# Side-chain replacements in a nanobody against a Fusarium NmrA-like protein

The target was an NmrA-like domain-containing protein from Fusarium, and the sequence used may represent just one domain of it.

Target sequence: MAISSAGPAVPKVEVDEVTGEDILTWRVPLTRDGAAVHVALDDCGFYVRWLFENPQEADGRDLEVAIEHVHYHDLAKAFEQVTGRKARFIDVNFETYWREGSLAETADRPVGVAADASDSANMTIKQNFTGWWNIWRASGYNKGVIQRDYDLLDRIFPGRIRTAEQFLRRIDQEERKRGSTLWDKMVANKPILKVQEDGFTSVRDL

The site combined a helical surface with the loops around it. The binder was a nanobody (VHH) of 112 residues.

Starting nanobody: EVQLVESGGGLVQAGGSLRLSCVASGITSGLNFMAWYRQPPGNERDWVATIYFGRLTYADSVKGRFTVSRDNAKNTLYLQMNSLEPEDTATYYCWDFLHYIWGQGTLVTVSS

Predicted structure:
Amino acid sequence: MAISSAGPAVPKVEVDEVTGEDILTWRVPLTRDGAAVHVALDDCGFYVRWLFENPQEADGRDLEVAIEHVHYHDLAKAFEQVTGRKARFIDVNFETYWREGSLAETADRPVGVAADASDSANMTIKQNFTGWWNIWRASGYNKGVIQRDYDLLDRIFPGRIRTAEQFLRRIDQEERKRGSTLWDKMVANKPILKVQEDGFTSVRDL
Amino acid sequence: EVQLVESGGGLVQAGGSLRLSCVASGITSGLNFMAWYRQPPGNERDWVATIYFGRLTYADSVKGRFTVSRDNAKNTLYLQMNSLEPEDTATYYCWDFLHYIWGQGTLVTVSS
Repeated sequence: MAISSAGPAVPKVEVDEVTGEDILTWRVPLTRDGAAVHVALDDCGFYVRWLFENPQEADGRDLEVAIEHVHYHDLAKAFEQVTGRKARFIDVNFETYWREGSLAETADRPVGVAADASDSANMTIKQNFTGWWNIWRASGYNKGVIQRDYDLLDRIFPGRIRTAEQFLRRIDQEERKRGSTLWDKMVANKPILKVQEDGFTSVRDL
Repeated sequence: EVQLVESGGGLVQAGGSLRLSCVASGITSGLNFMAWYRQPPGNERDWVATIYFGRLTYADSVKGRFTVSRDNAKNTLYLQMNSLEPEDTATYYCWDFLHYIWGQGTLVTVSS
């Protein structure tokens, strides 16, 4: 499921009450030990080409791609290192997230217009994305519900983006070519990272 | 007051099959956010399989041997385990990650 305008993990610029400084804040229910898998879409073309060029090794394989499992305190640190601007991750419970978070206004609406009403009549955006967050809460350190074979990805594509910091640096470099910056893009609330929507993204699903 | 109760564990010979059940009570929203975990004796809990909106994923160690299914009318999640090996010996747990509720577990022992 693609989130086009608000997204489940969109940060906000807040004011640090102690220092008075702007601070980009992720207030999301990921926990300290949870991690979300992010994908660099530009890298996916390499993996698709590899599958075509290596049919014996690729036969019957679903190649599950990722940058890394991103712990959001590390995401905030990576953002600070790239931009020189303050950032933080604040873990919140689901009550707070559904009251104040990016999807709160749509929480009670059903998932998708075309959803099968007989089986999913009770499936709201709140239920869907509570489950979605819980997948990532259970996936920290590449353990649990969502795992990736990073040694395989490293072997297939040694030049792949391997960290959130590397990805953020590429975005900042691209924005600077347009006379903008990563900070400007984040303040404009434009998506820069794609969280894996359901934990199943592979080259064949792209 | 959500509860998960696993059953169907027991002693089985290597190469055999076993089906585990996880009955959910207190929730009527379907079994769209469920996982199976296992804890080998003296070790940490390891992820086995997940169902998320009908999509199924499996740990590499069980892929092709284990199958998850559900019966929403009975609020029951199943784990069909085929071609069992001694290393599959563990206490098996179901987990509802929408409500963050664990079952109490059912012991599977695979003898050689």

Numbering runs sequentially along each chain and follows no antibody scheme. All structures and binding effects here are model predictions, and experiments might show otherwise.

The target's helical surface ran from Q127 to A138, with M123 on the preceding loop, another loop at G144 to R148, and an acid-rich stretch from E197 to D205. The nanobody approached with all three CDR loops and part of its framework. Each step was compared with the parent, meaning the best design up to that point.

## 1. R55F

The nanobody's R55, in CDR2, lay against the target's F200 and formed a salt bridge with D205. Relative to the parent, R55F weakened the predicted association, and it was dropped. The variant could not be placed reliably on the target. Phenylalanine might pair with F200, but it offers a carboxylate nothing, so the missing charge was the likely cause.

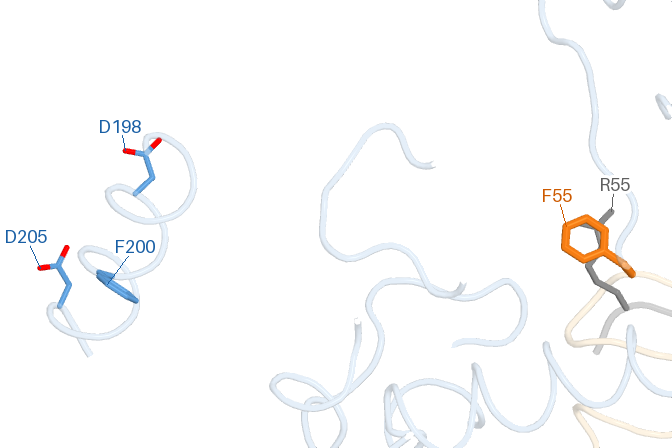
R55F beside the target's D198, F200 and D205, with the old side chain gray, the new one orange and target residues blue. Here and below, any dashes link polar atoms that lie close in one sampled model; only those that persist from model to model count as bonds in the text.

## 2. G54S and H99Y

Neither G54 in CDR2 nor H99 in CDR3 had a persistent contact with the target. Predicted binding after G54S and H99Y together was about unchanged, and the parent stayed. S54 remained clear of the target, Y99 grazed its Q127, and the neighbouring nanobody residue Y100 came to rest on the target's N134. These peripheral gains apparently added little.

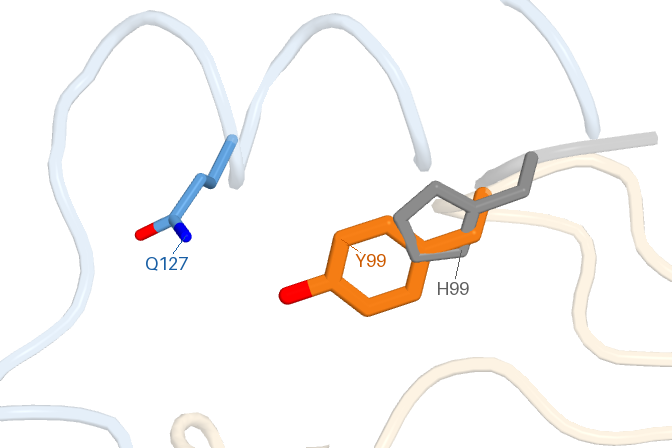
H99Y with the target's Q127.

## 3. F33D

F33, in CDR1, packed against the target's M123, N128 and G131. With F33D the computed affinity fell, and the replacement was discarded. No dependable binding mode emerged. A glycine in a helix leaves a flat patch that a ring can cover, whereas aspartate is short and costly to strip of water, which probably made it a poor fit.

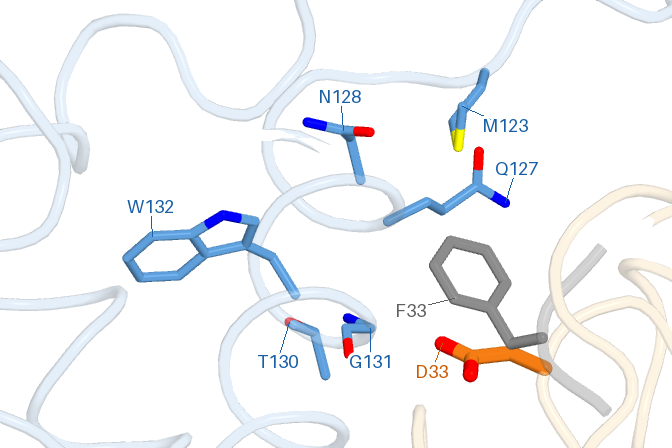
F33D near the target's M123, Q127, N128, T130, G131 and W132.

## 4. T50M and R55W

In CDR2, T50 touched the target's V145, while R55 held F200 and D205. Given T50M and R55W together, the model expected lower affinity, so neither was kept. The position of the nanobody became uncertain. Methionine could have crowded V145 and tryptophan could not form the salt bridge, but this pair alone could not apportion the blame.

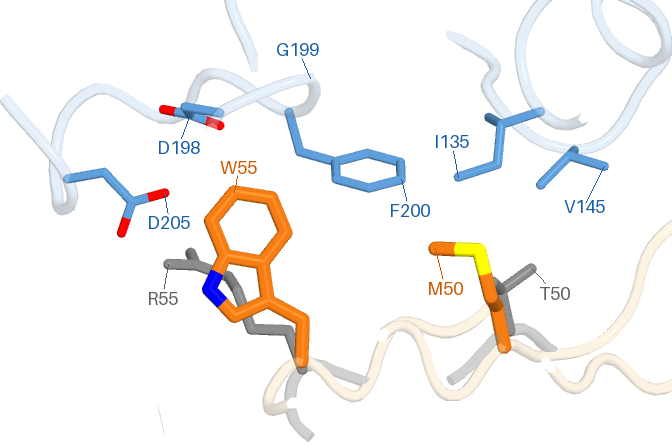
T50M and R55W among the target's I135, V145, D198, G199, F200 and D205.

## 5. T50D

Here T50, the nanobody residue resting on the target's V145, was replaced alone. T50D was likely a setback for predicted binding and was not retained. The model settled on no convincing complex. A carboxylate beside a valine would be hard to bury, so a small, neutral side chain seemed better suited.

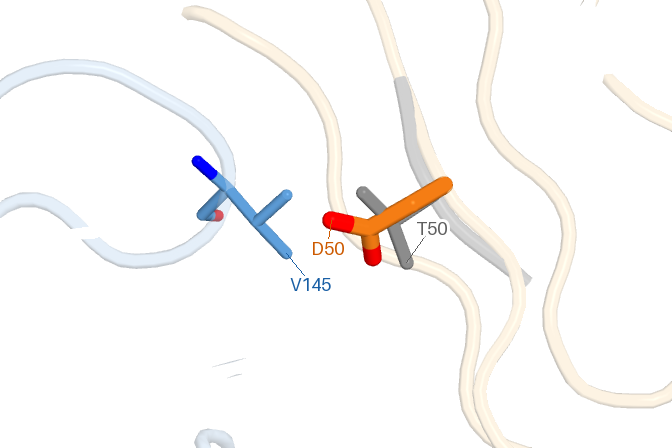
T50D, laid onto the parent's pose, beside the target's V145.

## 6. R55W

This step tested R55W by itself, removing the arginine that met the target's F200 and D205. The computed verdict was weaker binding, and the parent stood. Again there was no trustworthy pose. With both aromatics failing here, the positive charge looked more valuable than a ring. R55W could also account for step 4, leaving the effect of T50M unknown.

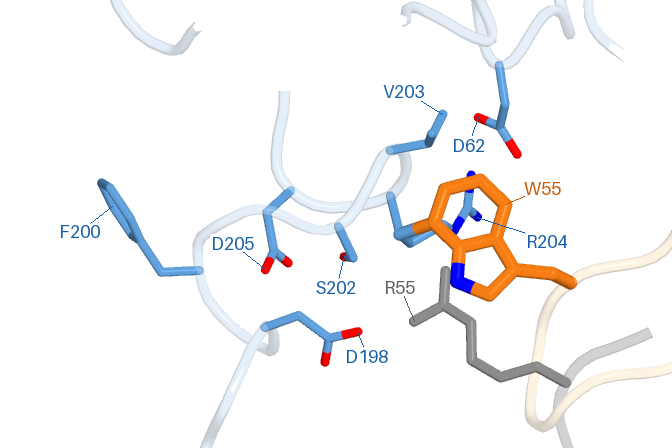
R55W with nearby target residues, including D198, F200, R204 and D205.

## 7. F53L

F53, in CDR2, lay on the target's M123 and N128. Relative to the parent, F53L did not appreciably alter the predicted association, and it was not adopted. Leucine only brushed the same residues. Since this thinner contact cost so little, the ring was probably a minor contributor in that pose.

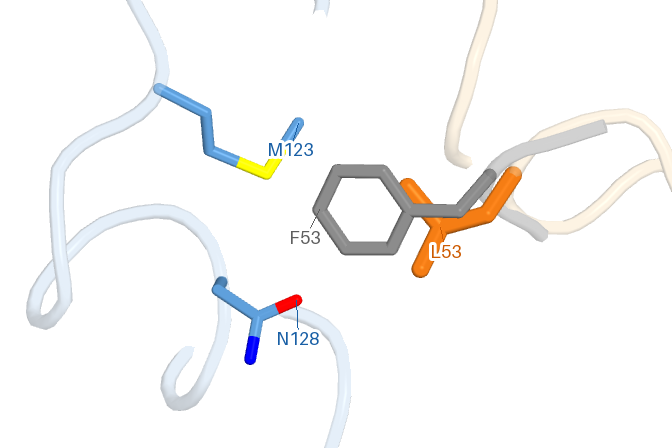
F53L next to the target's M123 and N128.

## 8. F33Y and H99Y

F33 covered the target's M123, N128 and G131, while H99 had no regular partner. Predicted binding after F33Y and H99Y improved greatly, and this variant became the parent.

Y33 kept the old contacts, extended to W132 and I135, and hydrogen-bonded to N128, including its backbone. Y99 still had no lasting contact. The pose also shifted: the nanobody's T50 exchanged packing on V145 for a hydrogen bond to its backbone, Y52 reached I146, F53 moved from M123 to D198, and W95 left A138.

Tyrosine plausibly suited position 33 because it kept a ring over the helix while adding a polar anchor. Step 2, where H99Y accompanied G54S to little effect, pointed the same way. F33Y was never tested alone, however, so the gain belonged to the pair.

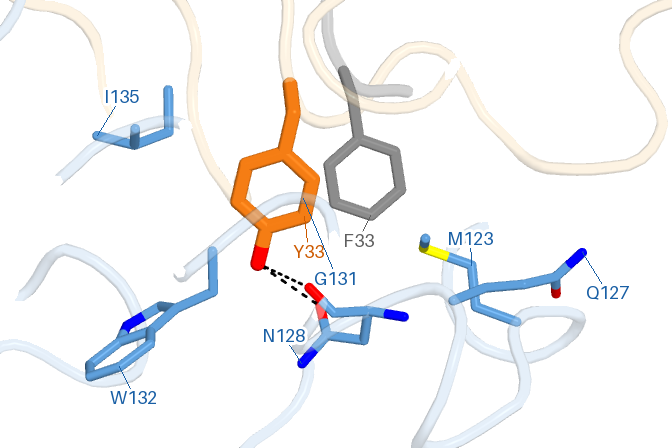
F33Y against the target's M123, Q127, N128, G131, W132 and I135.

## 9. T28D

T28, in CDR1, had no sustained contact with the target. With T28D the computed affinity rose, and the replacement was carried forward. D28 made only glancing contact with the target's Q127, too little to explain the gain. An effect on the shape of the loop was possible but not demonstrated.

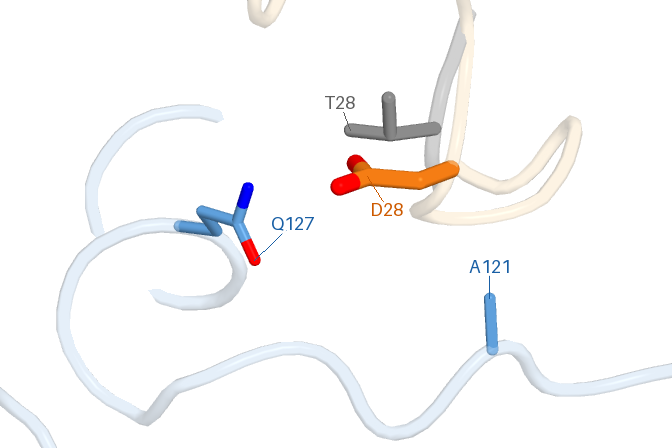
T28D near the target's A121 and Q127.

## 10. Y52W

In the current parent, Y52 of CDR2 packed against the target's I135, I146 and Q196 and hydrogen-bonded to Q196. Given Y52W, affinity was expected to stay about level, so tyrosine remained. Tryptophan kept both isoleucines and reached W136, but lost Q196. Extra nonpolar contact may have offset the missing hydrogen bond.

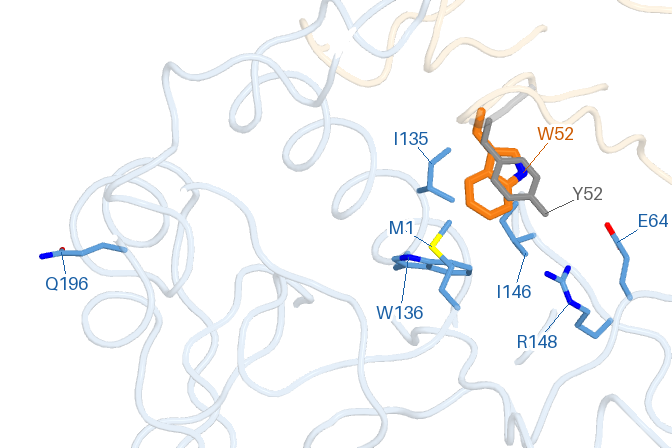
Y52W with surrounding target residues, including I135, W136, I146, R148 and Q196.

## 11. F97H

F97, in CDR3, sat on the target's N134, I135 and V145, with a backbone hydrogen bond to N134. F97H was likely a major setback for predicted binding and was rejected. The model could no longer locate the nanobody with confidence. Histidine has the same backbone, so the fault probably lay in putting a more polar ring against isoleucine and valine.

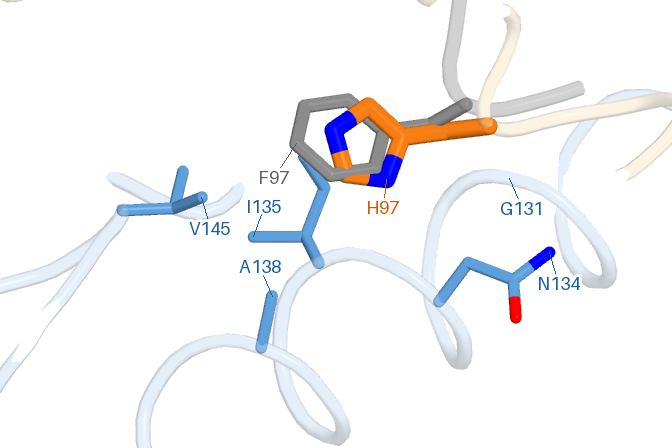
F97H amid the target's G131, N134, I135, A138 and V145.

## 12. Y99Q

Y99, in CDR3, merely skimmed the target's Q127. The computed verdict on Y99Q was much weaker binding, and tyrosine stayed. No reliable pose was found. So faint a contact did not explain the loss. A ring here, whether tyrosine or the original histidine, may have helped to shape CDR3.

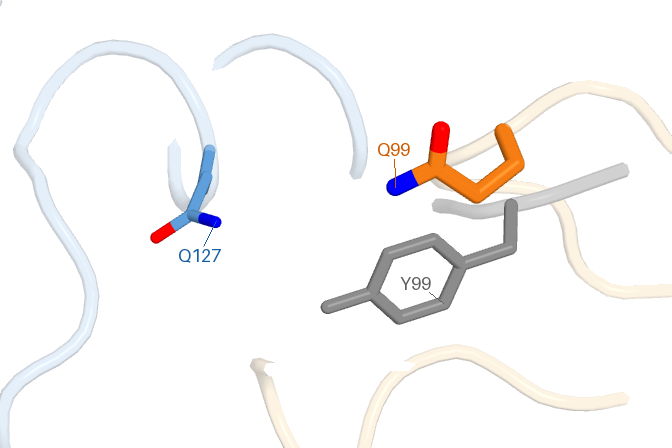
Y99Q beside the target's Q127.

## 13. L98H

L98, also in CDR3, rested on the target's Q127 and T130. Relative to the parent, L98H greatly weakened the predicted association and was set aside. The modelled complex was poorly defined. Although glutamine and threonine are polar, their methylene and methyl groups offer a packing surface, which leucine probably fitted better than a flat, polar imidazole.

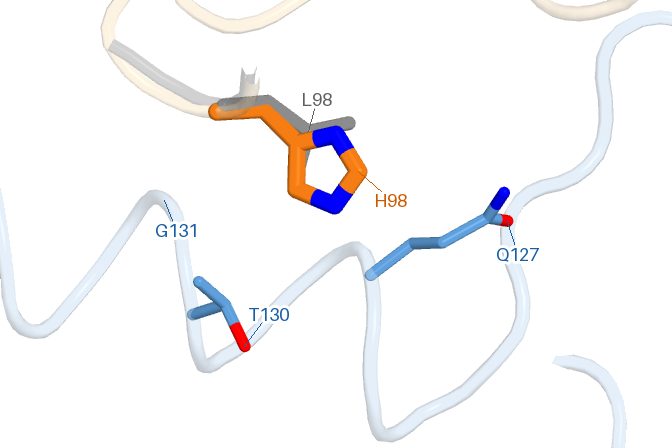
L98H with the target's Q127, T130 and G131.

## 14. Y52D and L98A

The nanobody's Y52 engaged the target's I135, I146 and Q196, and L98 lay on Q127 and T130. Predicted binding after Y52D and L98A was sharply reduced, and the parent was kept. The variant had no credible placement. Aspartate would bring charge to the isoleucines, and alanine would fall short of the helix. Either could have been responsible.

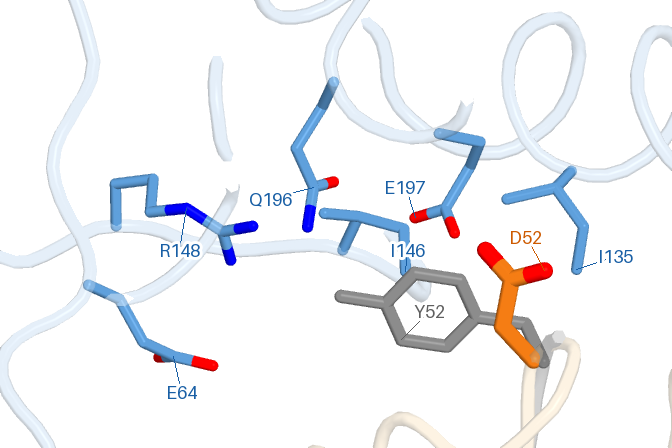
Y52D, laid onto the parent's pose, near target residues including I135, I146, R148 and Q196.

## 15. Y33F and Y99V

Y33 hydrogen-bonded to the target's N128 and packed along N128, G131, W132 and I135, while Y99 just reached Q127. With Y33F and Y99V the computed affinity dropped steeply, and both were discarded. The pose was again unresolved. Losing the hydroxyl at 33 was a plausible cause, but step 12 had shown position 99 to be sensitive too, so neither could be singled out.

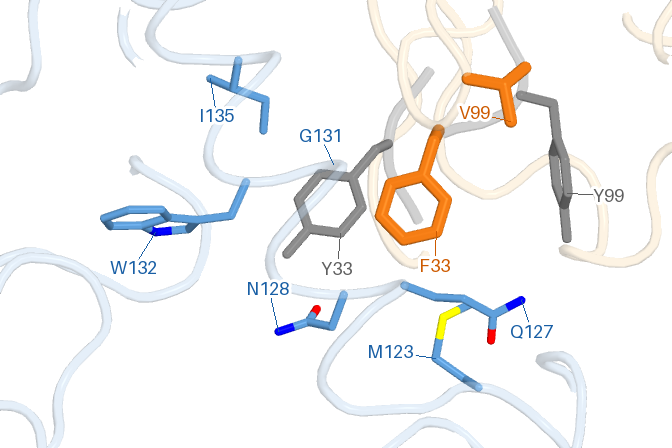
Y33F and Y99V with the target's M123, Q127, N128, G131, W132 and I135.

## 16. F97Y

This step returned to F97, which lay on the target's N134, I135 and V145. Given F97Y, the model expected lower affinity, and phenylalanine was retained.

Y97 preserved the backbone hydrogen bond to N134 and the packing on N134 and I135, but lost V145. The nanobody's T50 went from hydrogen bonding with V145 to packing on it, while T57 took up a bond to that residue's backbone. W47 also lost the target's Q147, and L98 lost T130. Together with F97H, this suggested a spot that disfavoured polar atoms on the ring.

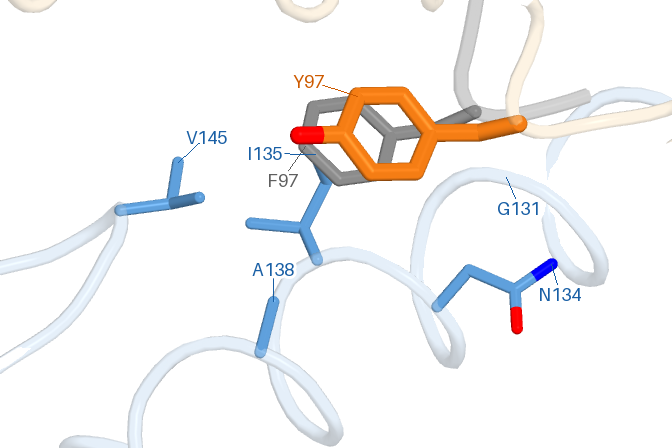
F97Y among the target's G131, N134, I135, A138 and V145.

## 17. Y100L

Y100, in CDR3, both packed on and hydrogen-bonded to the target's N134. Y100L was likely an improvement in predicted binding, and it became the parent. Leucine kept the packing without the hydrogen bond, and the framework residue W47 lost the target's G144. These losses did not explain the gain, though they suggested that the bond was dispensable.

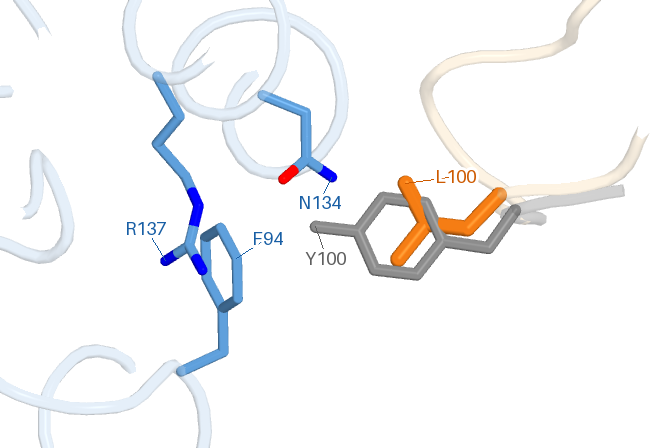
Y100L near the target's F94, N134 and R137.

## 18. S29G

S29, in CDR1, packed against the target's M123. The computed verdict on S29G was no real difference, so serine stayed. Glycine made only light contact with N122 and M123, implying that the serine side chain contributed little.

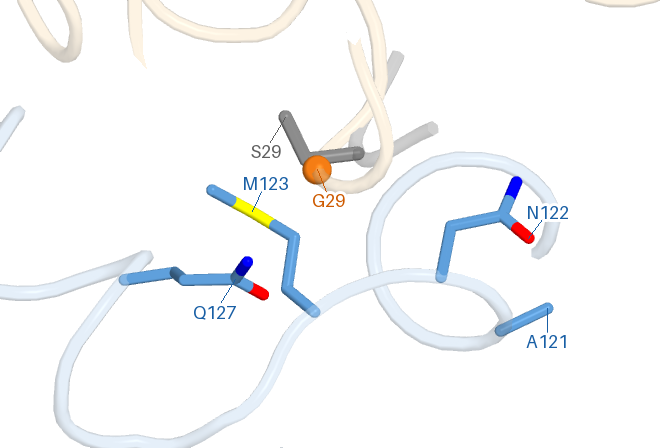
S29G with the target's A121, N122, M123 and Q127.

## The best design and what the target favours

The best design came from step 17 and carried T28D, F33Y, H99Y and Y100L. Its predicted binding was far better than that of the starting nanobody, and its interface was modelled with confidence.

Final nanobody: EVQLVESGGGLVQAGGSLRLSCVASGIDSGLNYMAWYRQPPGNERDWVATIYFGRLTYADSVKGRFTVSRDNAKNTLYLQMNSLEPEDTATYYCWDFLYLIWGQGTLVTVSS

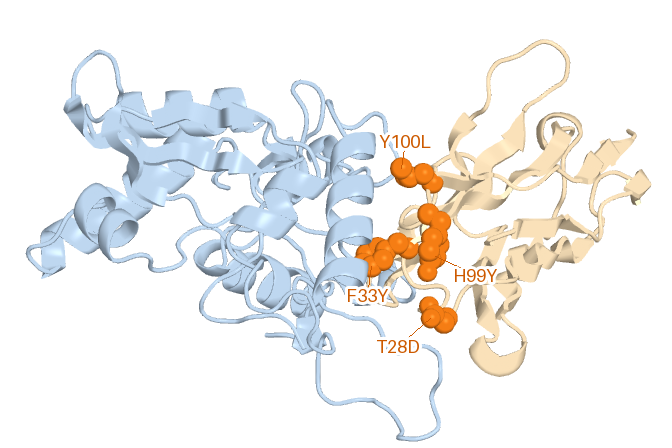
The final complex, with the target pale blue, the nanobody pale orange and the side chains that differ from the start as orange spheres.

The predictions favoured close coverage of the target's helix, secured by polar anchors. Tyrosine at nanobody position 33 lay over G131, W132 and I135 and hydrogen-bonded to N128. Phenylalanine at 97 covered I135 and V145 while its backbone bonded to N134, and leucine at 98 fitted Q127 and T130.

Beside the helix, the models favoured a small, neutral threonine at 50, bonded to the backbone of the target's V145, and arginine at 55, paired with D205. Position 52 accepted either tyrosine or tryptophan against I135 and I146, with tyrosine bonding to R148 in the final model. Aspartate at 28, tyrosine at 99 and leucine at 100 were preferred for reasons the contacts left unclear, while positions 29 and 53 tolerated the smaller residues tried.

The predictions argued against aspartate at 33 or 50, aromatics in place of R55, polar rings at 97 or 98, and glutamine in place of Y99, however slight that tyrosine's contact with the target appeared.